# A nanobody against a LuxR-family response regulator

The binder covers two helical stretches and their adjoining loops on a LuxR-family DNA-binding response regulator from Alphaproteobacteria. Much of this surface is nonpolar, with a few polar and acidic side chains among the leucines, alanines and prolines.

Target sequence: MALEKLISIIDDDDSLRVALVGLVRSLGYRASGFSSAEEFLAAGGGAGSACVVTDIQMPGLSGIELKQRLVEGGCHAPVIMITARNEADLHERARASGAHCVLKKPFAPDALIDCLERALAS

Starting nanobody (VHH): QLQLVESGGGLVQAGGSLRLSCTASGSVRLQGWFRQGPGKEREFVAYIIVESGATYYADSVKGRFTISRDNAKNTLYLQMNSLKSEDTAVYYCAALRSSRDRRLVWGKGTRVTVSS

Predicted structure:
Amino acid sequence: MALEKLISIIDDDDSLRVALVGLVRSLGYRASGFSSAEEFLAAGGGAGSACVVTDIQMPGLSGIELKQRLVEGGCHAPVIMITARNEADLHERARASGAHCVLKKPFAPDALIDCLERALAS
Amino acid sequence: QLQLVESGGGLVQAGGSLRLSCTASGSVRLQGWFRQGPGKEREFVAYIIVESGATYYADSVKGRFTISRDNAKNTLYLQMNSLKSEDTAVYYCAALRSSRDRRLVWGKGTRVTVSS
Repeated sequence: MALEKLISIIDDDDSLRVALVGLVRSLGYRASGFSSAEEFLAAGGGAGSACVVTDIQMPGLSGIELKQRLVEGGCHAPVIMITARNEADLHERARASGAHCVLKKPFAPDALIDCLERALAS
Repeated sequence: QLQLVESGGGLVQAGGSLRLSCTASGSVRLQGWFRQGPGKEREFVAYIIVESGATYYADSVKGRFTISRDNAKNTLYLQMNSLKSEDTAVYYCAALRSSRDRRLVWGKGTRVTVSS
């Protein structure tokens, strides 16, 4: 059968990152976790990623800045962004940046599953 | 086909504890708890990944609730400590089958009422 798609997950929160990697793998995808945007970019960035899931507020590059870097580098993989619950302005900025989905923490597994399936279907 | 049977709900005083159980009739790769309070939308509580044991909790329950699973019994647990009136809800078990189906399967729910 064809190789499973790779989902890259970037979040500086170790426990959430591990849980998201686990969730994505349980769906039958490959998954790689990164603790920062810089770590992800150094590992090859969006090349080979079918979808990128990134927190917005991280030390160093934000998830919005990461998306800009990926687009500038020719990566067109859909980007799903995760934000803290009380950041309405950041949610709107993420939407305006062209994120495929924006998820507010804490989010249920089915919210990510729905986002991911839509992102990978288009 | 997959059935989820919750138990352990009931009436408890604020500050008390309660343990919920959810037994799955077939193989699952993820199980979790959701809840719906009166007049509110259903909200996520916690989940566990069967293969790895990794867990994730909603912020509102961190430190008070513990999700766990007995893999031999195919049973999910939710230990709820330091209960508050805002924890009053119907608690639903949910699961992803081990098949390639990516839709959550839901239990019928068990009611938890926390009195002050």

All structures and binding outcomes described here are computed, and none is measured. Residues are numbered sequentially along each chain, without an antibody numbering scheme. Each mutant is built on and compared with the template, meaning the best design up to that point.

## The Ala19 helix and the Pro106 loop

The replacement p.Tyr56Met gives a large predicted gain. Binder Tyr56 rests against target Leu16 and Ala19, whereas methionine meets target Pro106. Binder Phe44 also reaches that proline, while binder Ala58 leaves it. Binder Tyr47 moves its hydrogen bond from the backbone of target Ala19 to that of Phe107 and picks up Ala108. The slimmer, flexible side chain may let this face settle against the loop. Met56 joins the template.

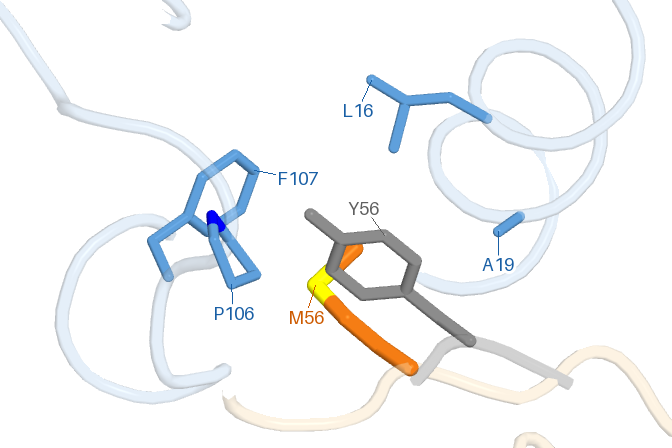
The p.Tyr56Met site, with the old side chain in gray, the new one in orange, and target Leu16, Ala19, Pro106 and Phe107 in blue. Dashes in these pictures mark polar contacts in a single prediction; only those that persist from model to model count as bonds in the text.

With p.Arg29Tyr, the modelled interaction gets much weaker. Binder Arg29 lies against target Ser26 and hydrogen-bonds to its backbone. The mutant cannot be placed reliably, so a poor fit of the rigid ring at this helix end is only a guess.

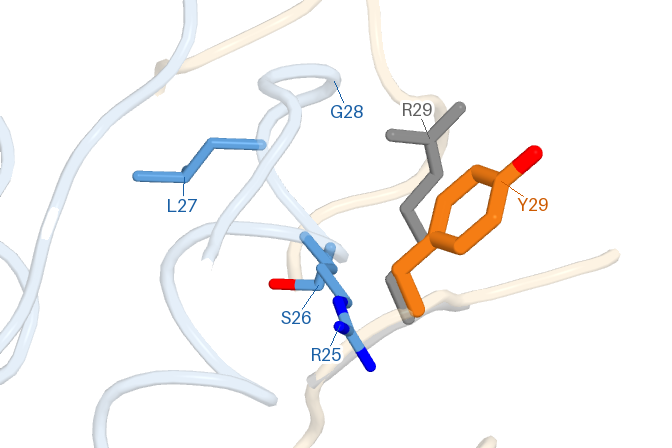
The replacement p.Arg29Tyr beside target Arg25, Ser26, Leu27 and Gly28.

The p.Met56Glu mutant scores far below the template. Methionine's contact is with the nonpolar ring of target Pro106, and glutamate yields no dependable binding geometry. A carboxylate here would probably shed water without finding a polar partner in return.

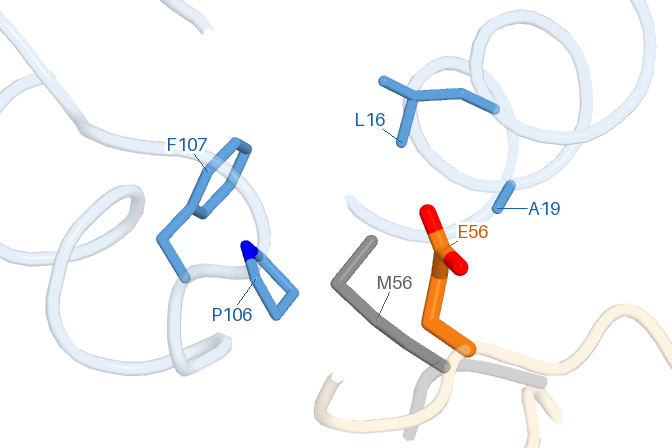
Target Leu16, Ala19, Pro106 and Phe107 around p.Met56Glu.

A large predicted loss follows p.Ile49Val. Binder Ile49 covers target Gly22 and Leu23, and the valine mutant's position is uncertain. Glycine leaves a shallow spot on a helix, which valine, one carbon smaller than isoleucine, may fail to fill.

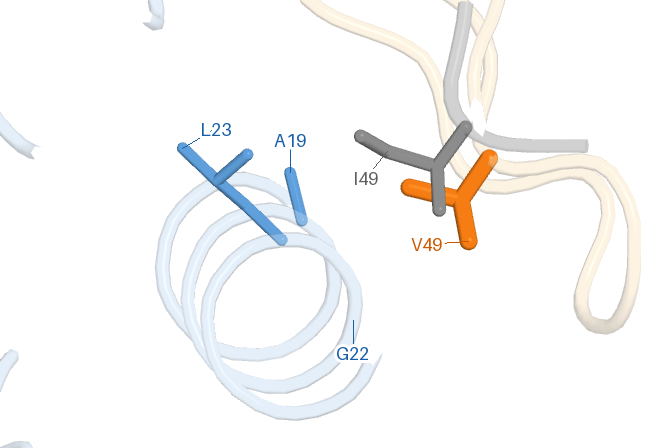
The p.Ile49Val site with target Ala19, Gly22 and Leu23.

## Across the two helices

For p.Arg102Tyr, the predicted loss is large. Binder Arg102 lies along target Leu27 and Tyr29 and donates a hydrogen bond to the Leu27 backbone. No trustworthy complex emerges with tyrosine, whose stiff ring may be unable to follow the same surface.

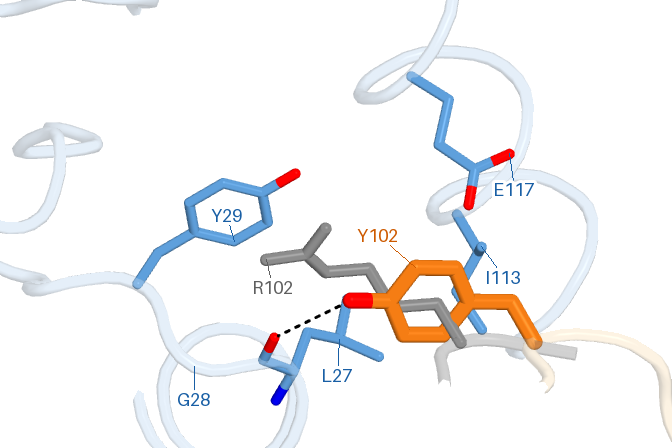
The replacement p.Arg102Tyr near target Leu27, Tyr29, Ile113 and Glu117.

The double mutant p.Ile49Gly+p.Met56Tyr scores far below the template. It removes the side chain covering target Gly22 and Leu23 and gives up the methionine on target Pro106. Either change could be costly, and their effects are not separated in this poorly defined complex.

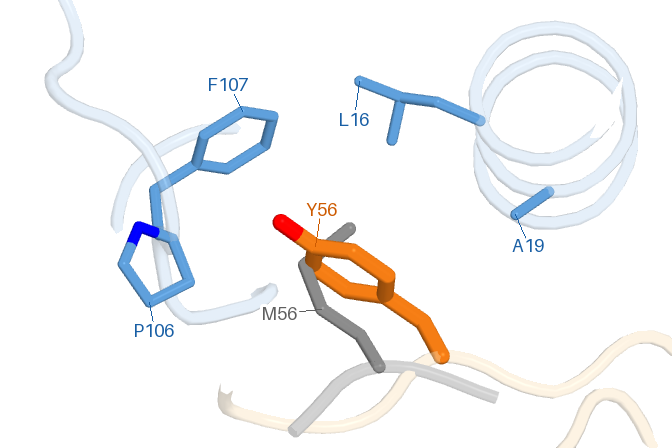
The p.Met56Tyr part of the pair, with target Leu16, Ala19, Pro106 and Phe107.

The modelled interaction weakens sharply with p.Leu96Val. Binder Leu96 touches target Ile113, while valine touches Leu27 instead. Elsewhere, binder Tyr47 loses its hydrogen bond to target Phe107 and its contact with Ala108, and binder Met56 leaves Pro106. Leucine's reach seems to help seat the whole binding face.

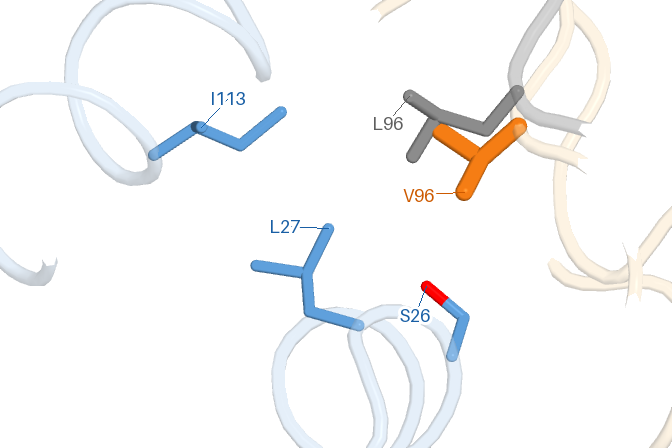
Target Ser26, Leu27 and Ile113 around p.Leu96Val.

Together, p.Arg29Ile+p.Ser52Val bring a large predicted gain. Binder Ile29 stays against target Ser26 without arginine's hydrogen bond, and Val52 covers target Gly22, where serine has no lasting contact. Binder Ile49, Ser99 and Arg102 also gain target Ala19, Leu27 and Ile113, respectively. More nonpolar cover along the helix is a plausible cause, but neither replacement can take the credit alone. Both enter the template.

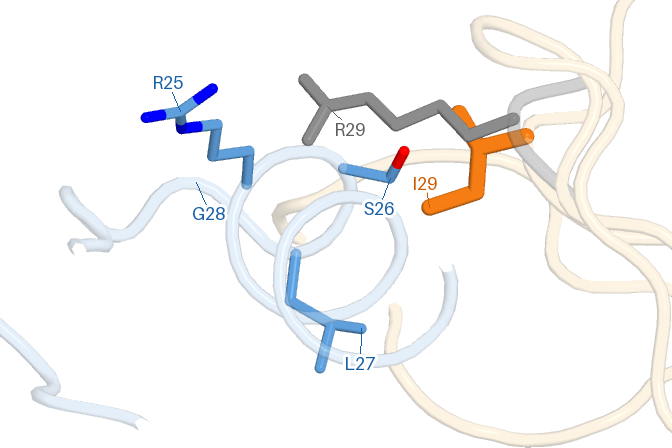
The p.Arg29Ile part of the pair, with target Arg25, Ser26, Leu27 and Gly28.

Against this template, p.Ile49Arg is a large predicted loss. Binder Ile49 now sits on target Ala19 and Leu23, and the arginine mutant has no reliable placement. A long, charged side chain probably suits this close, nonpolar patch poorly.

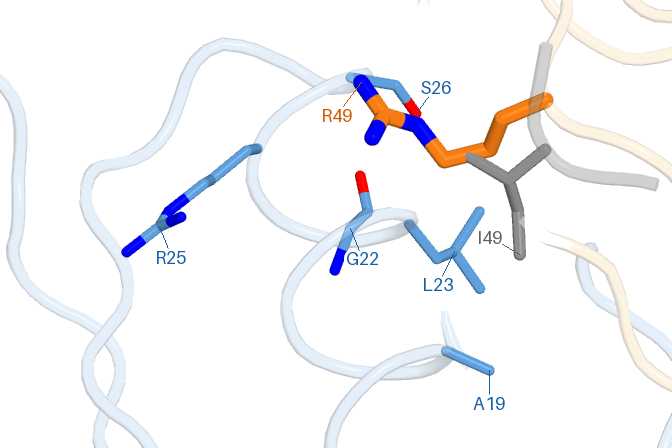
The p.Ile49Arg site with target Ala19, Gly22, Leu23, Arg25 and Ser26.

The p.Val28Thr mutant scores about level with the template. Neither side chain keeps a contact with the target, which may be why adding a hydroxyl matters so little. The template retains Val28.

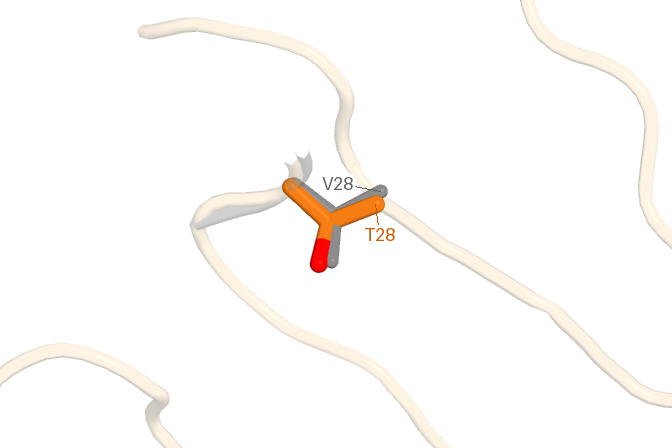
The p.Val28Thr site, with no target residue near enough to draw.

## The Phe107 loop and the surface around Ile113

With p.Tyr47Asn+p.Leu96Phe, the modelled interaction becomes far weaker. In the template, binder Tyr47 bonds to the target Phe107 backbone and rests on Ala108 and Pro109, while binder Leu96 meets Ile113. Asparagine may be too short and phenylalanine too bulky, but the mutant's geometry is too uncertain to show either.

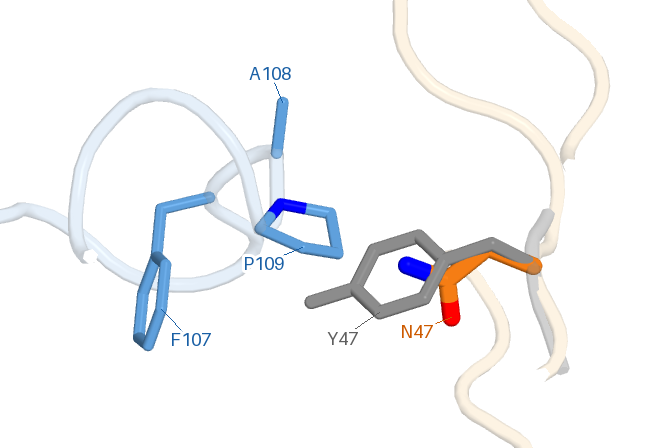
The p.Tyr47Asn part of the pair, beside target Phe107, Ala108 and Pro109.

The pair p.Tyr47Val+p.Arg102Leu produces a large predicted loss. Valine lacks the ring and hydroxyl that engage the target loop, and leucine cannot make arginine's hydrogen bonds to target Leu27 and Tyr29. No credible complex results, and this mutant alone cannot apportion the cost.

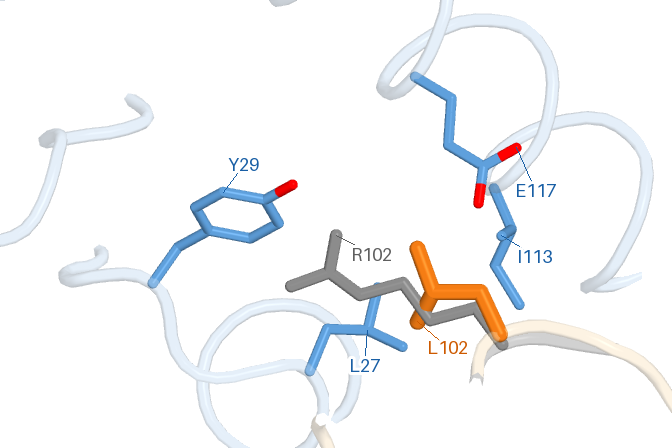
The p.Arg102Leu part of the pair, with target Leu27, Tyr29, Ile113 and Glu117.

Combining p.Tyr47Trp+p.Arg102Val also scores far below the template. Tryptophan remains aromatic but alters the size and hydrogen-bonding geometry at the target loop, while valine shortens the reach toward target Leu27 and Ile113. The new contacts are unresolved, and either replacement could be responsible.

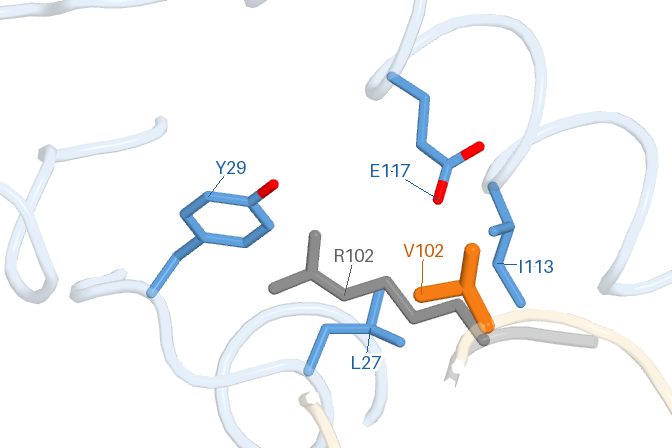
Target Leu27, Tyr29, Ile113 and Glu117 around the p.Arg102Val part of the pair.

On its own, p.Tyr47Phe makes the modelled interaction much weaker. The ring still meets target Pro109, but the Phe107 hydrogen bond and the Ala108 contact disappear. Binder Val52, Met56 and Leu96 lose target Gly22, Pro106 and Ile113, respectively, although binder Phe44 gains Pro109. Since only a hydroxyl is removed, its bond to the backbone appears to align much of the interface.

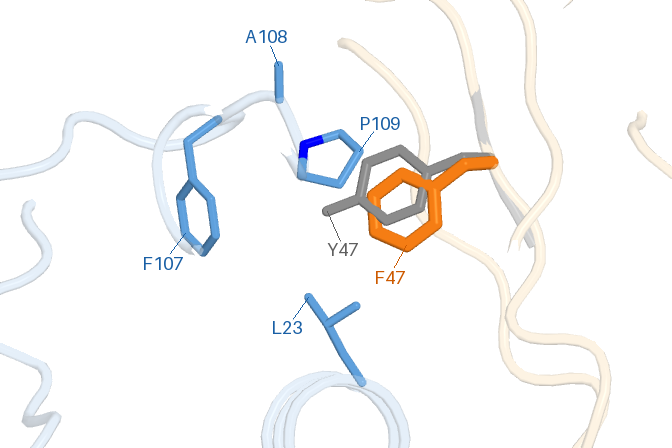
The replacement p.Tyr47Phe near target Leu23, Phe107, Ala108 and Pro109.

A large predicted loss accompanies p.Leu96Asn. Leucine's partner is target Ile113, and the mutant has no well-defined pose. Asparagine is similar in size, so its polar amide is the likely mismatch with this hydrocarbon surface.

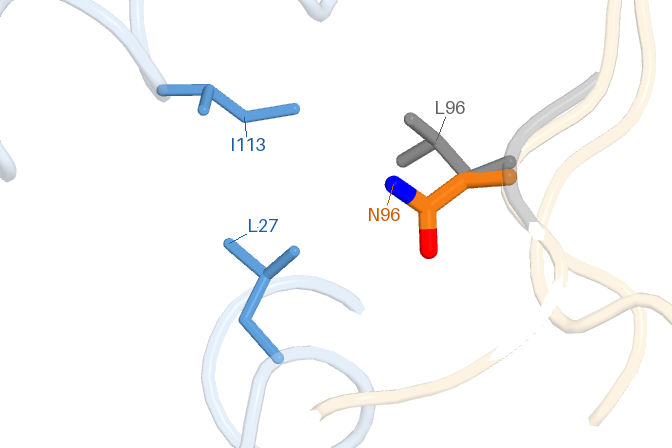
The p.Leu96Asn site with target Leu27 and Ile113.

The p.Leu96Ile+p.Leu104Asp mutant scores far below the template. The original leucines lie against target Ile113 and Asp110, respectively, and their successors cannot be placed with confidence. Isoleucine branches closer to the backbone, and the new aspartate may repel target Asp110, but neither effect is isolated.

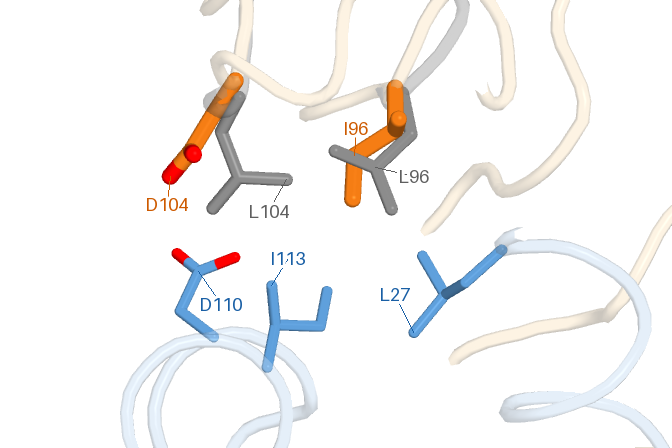
Both replacements of p.Leu96Ile+p.Leu104Asp, with target Leu27, Asp110 and Ile113.

Taken alone, p.Arg102Leu leaves the modelled interaction essentially unchanged. Leucine keeps the packing on target Leu27 and Ile113 while giving up the Tyr29 contact and the hydrogen bonds. Aliphatic packing therefore seems sufficient here, which points to binder position 47 as the main source of the loss in p.Tyr47Val+p.Arg102Leu. The template keeps Arg102.

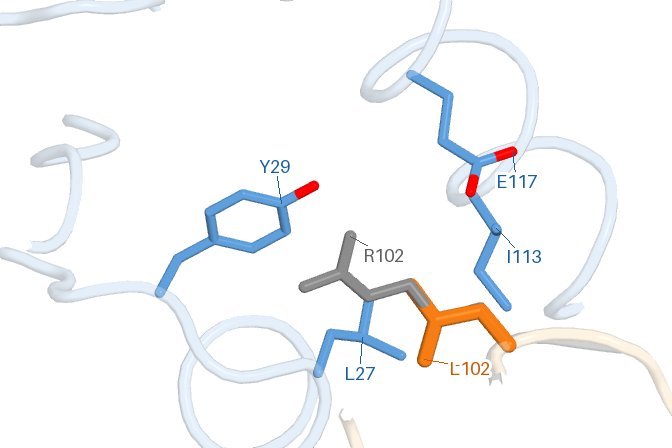
The replacement p.Arg102Leu near target Leu27, Tyr29, Ile113 and Glu117.

The reversion p.Met56Tyr gives a large predicted loss. Methionine lies on target Pro106 and Phe107, whereas tyrosine spans Leu16 and Pro106. Binder Tyr47 loses its Phe107 hydrogen bond and Ala108 contact, binder Ile49 leaves Ala19, and binder Phe44 gains Pro109. This supports the inference that methionine helps Tyr47 engage the loop.

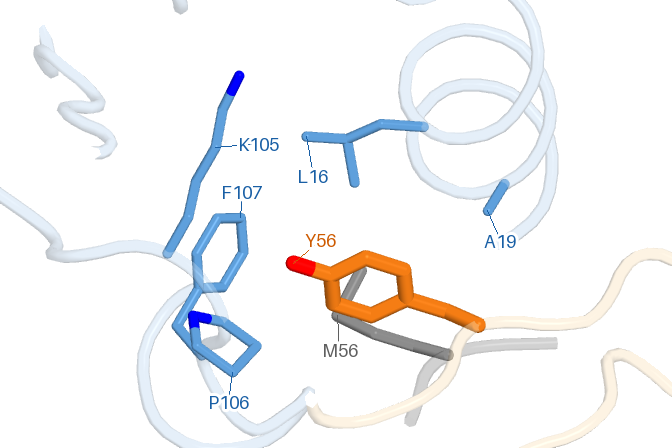
Target Leu16, Ala19, Lys105, Pro106 and Phe107 around p.Met56Tyr.

## The whole binding face

The best design is p.Arg29Ile+p.Ser52Val+p.Tyr56Met. It scores far above the starting nanobody, and its interface is predicted with moderate confidence.

Final sequence: QLQLVESGGGLVQAGGSLRLSCTASGSVILQGWFRQGPGKEREFVAYIIVEVGATMYADSVKGRFTISRDNAKNTLYLQMNSLKSEDTAVYYCAALRSSRDRRLVWGKGTRVTVSS

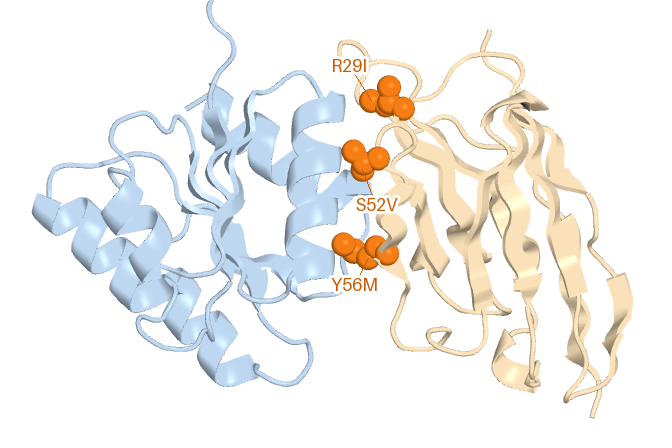
The final complex, with the target in pale blue, the binder in pale orange and the side chains that differ from the start as orange spheres.

The predictions favor a closely fitted, mostly nonpolar binder face with a hydrogen bond to the backbone of target Phe107. Binder Tyr47 supplies that bond, alongside a flexible, uncharged Met56 on target Pro106 and Phe107. On the helices, they favor binder Ile49 against target Ala19 and Leu23, and binder Leu96 against target Ile113. Binder Ile29 and Val52 are supported as a pair. There is some freedom at binder position 102, where arginine and leucine both serve, and at position 28, which accepts threonine.

The replacements the predictions argue against are phenylalanine at binder position 47, valine or arginine at 49, glutamate or tyrosine at 56, valine or asparagine at 96, and tyrosine at 29 or 102. At the central positions, even the removal of one carbon or one hydroxyl can bring a large predicted loss.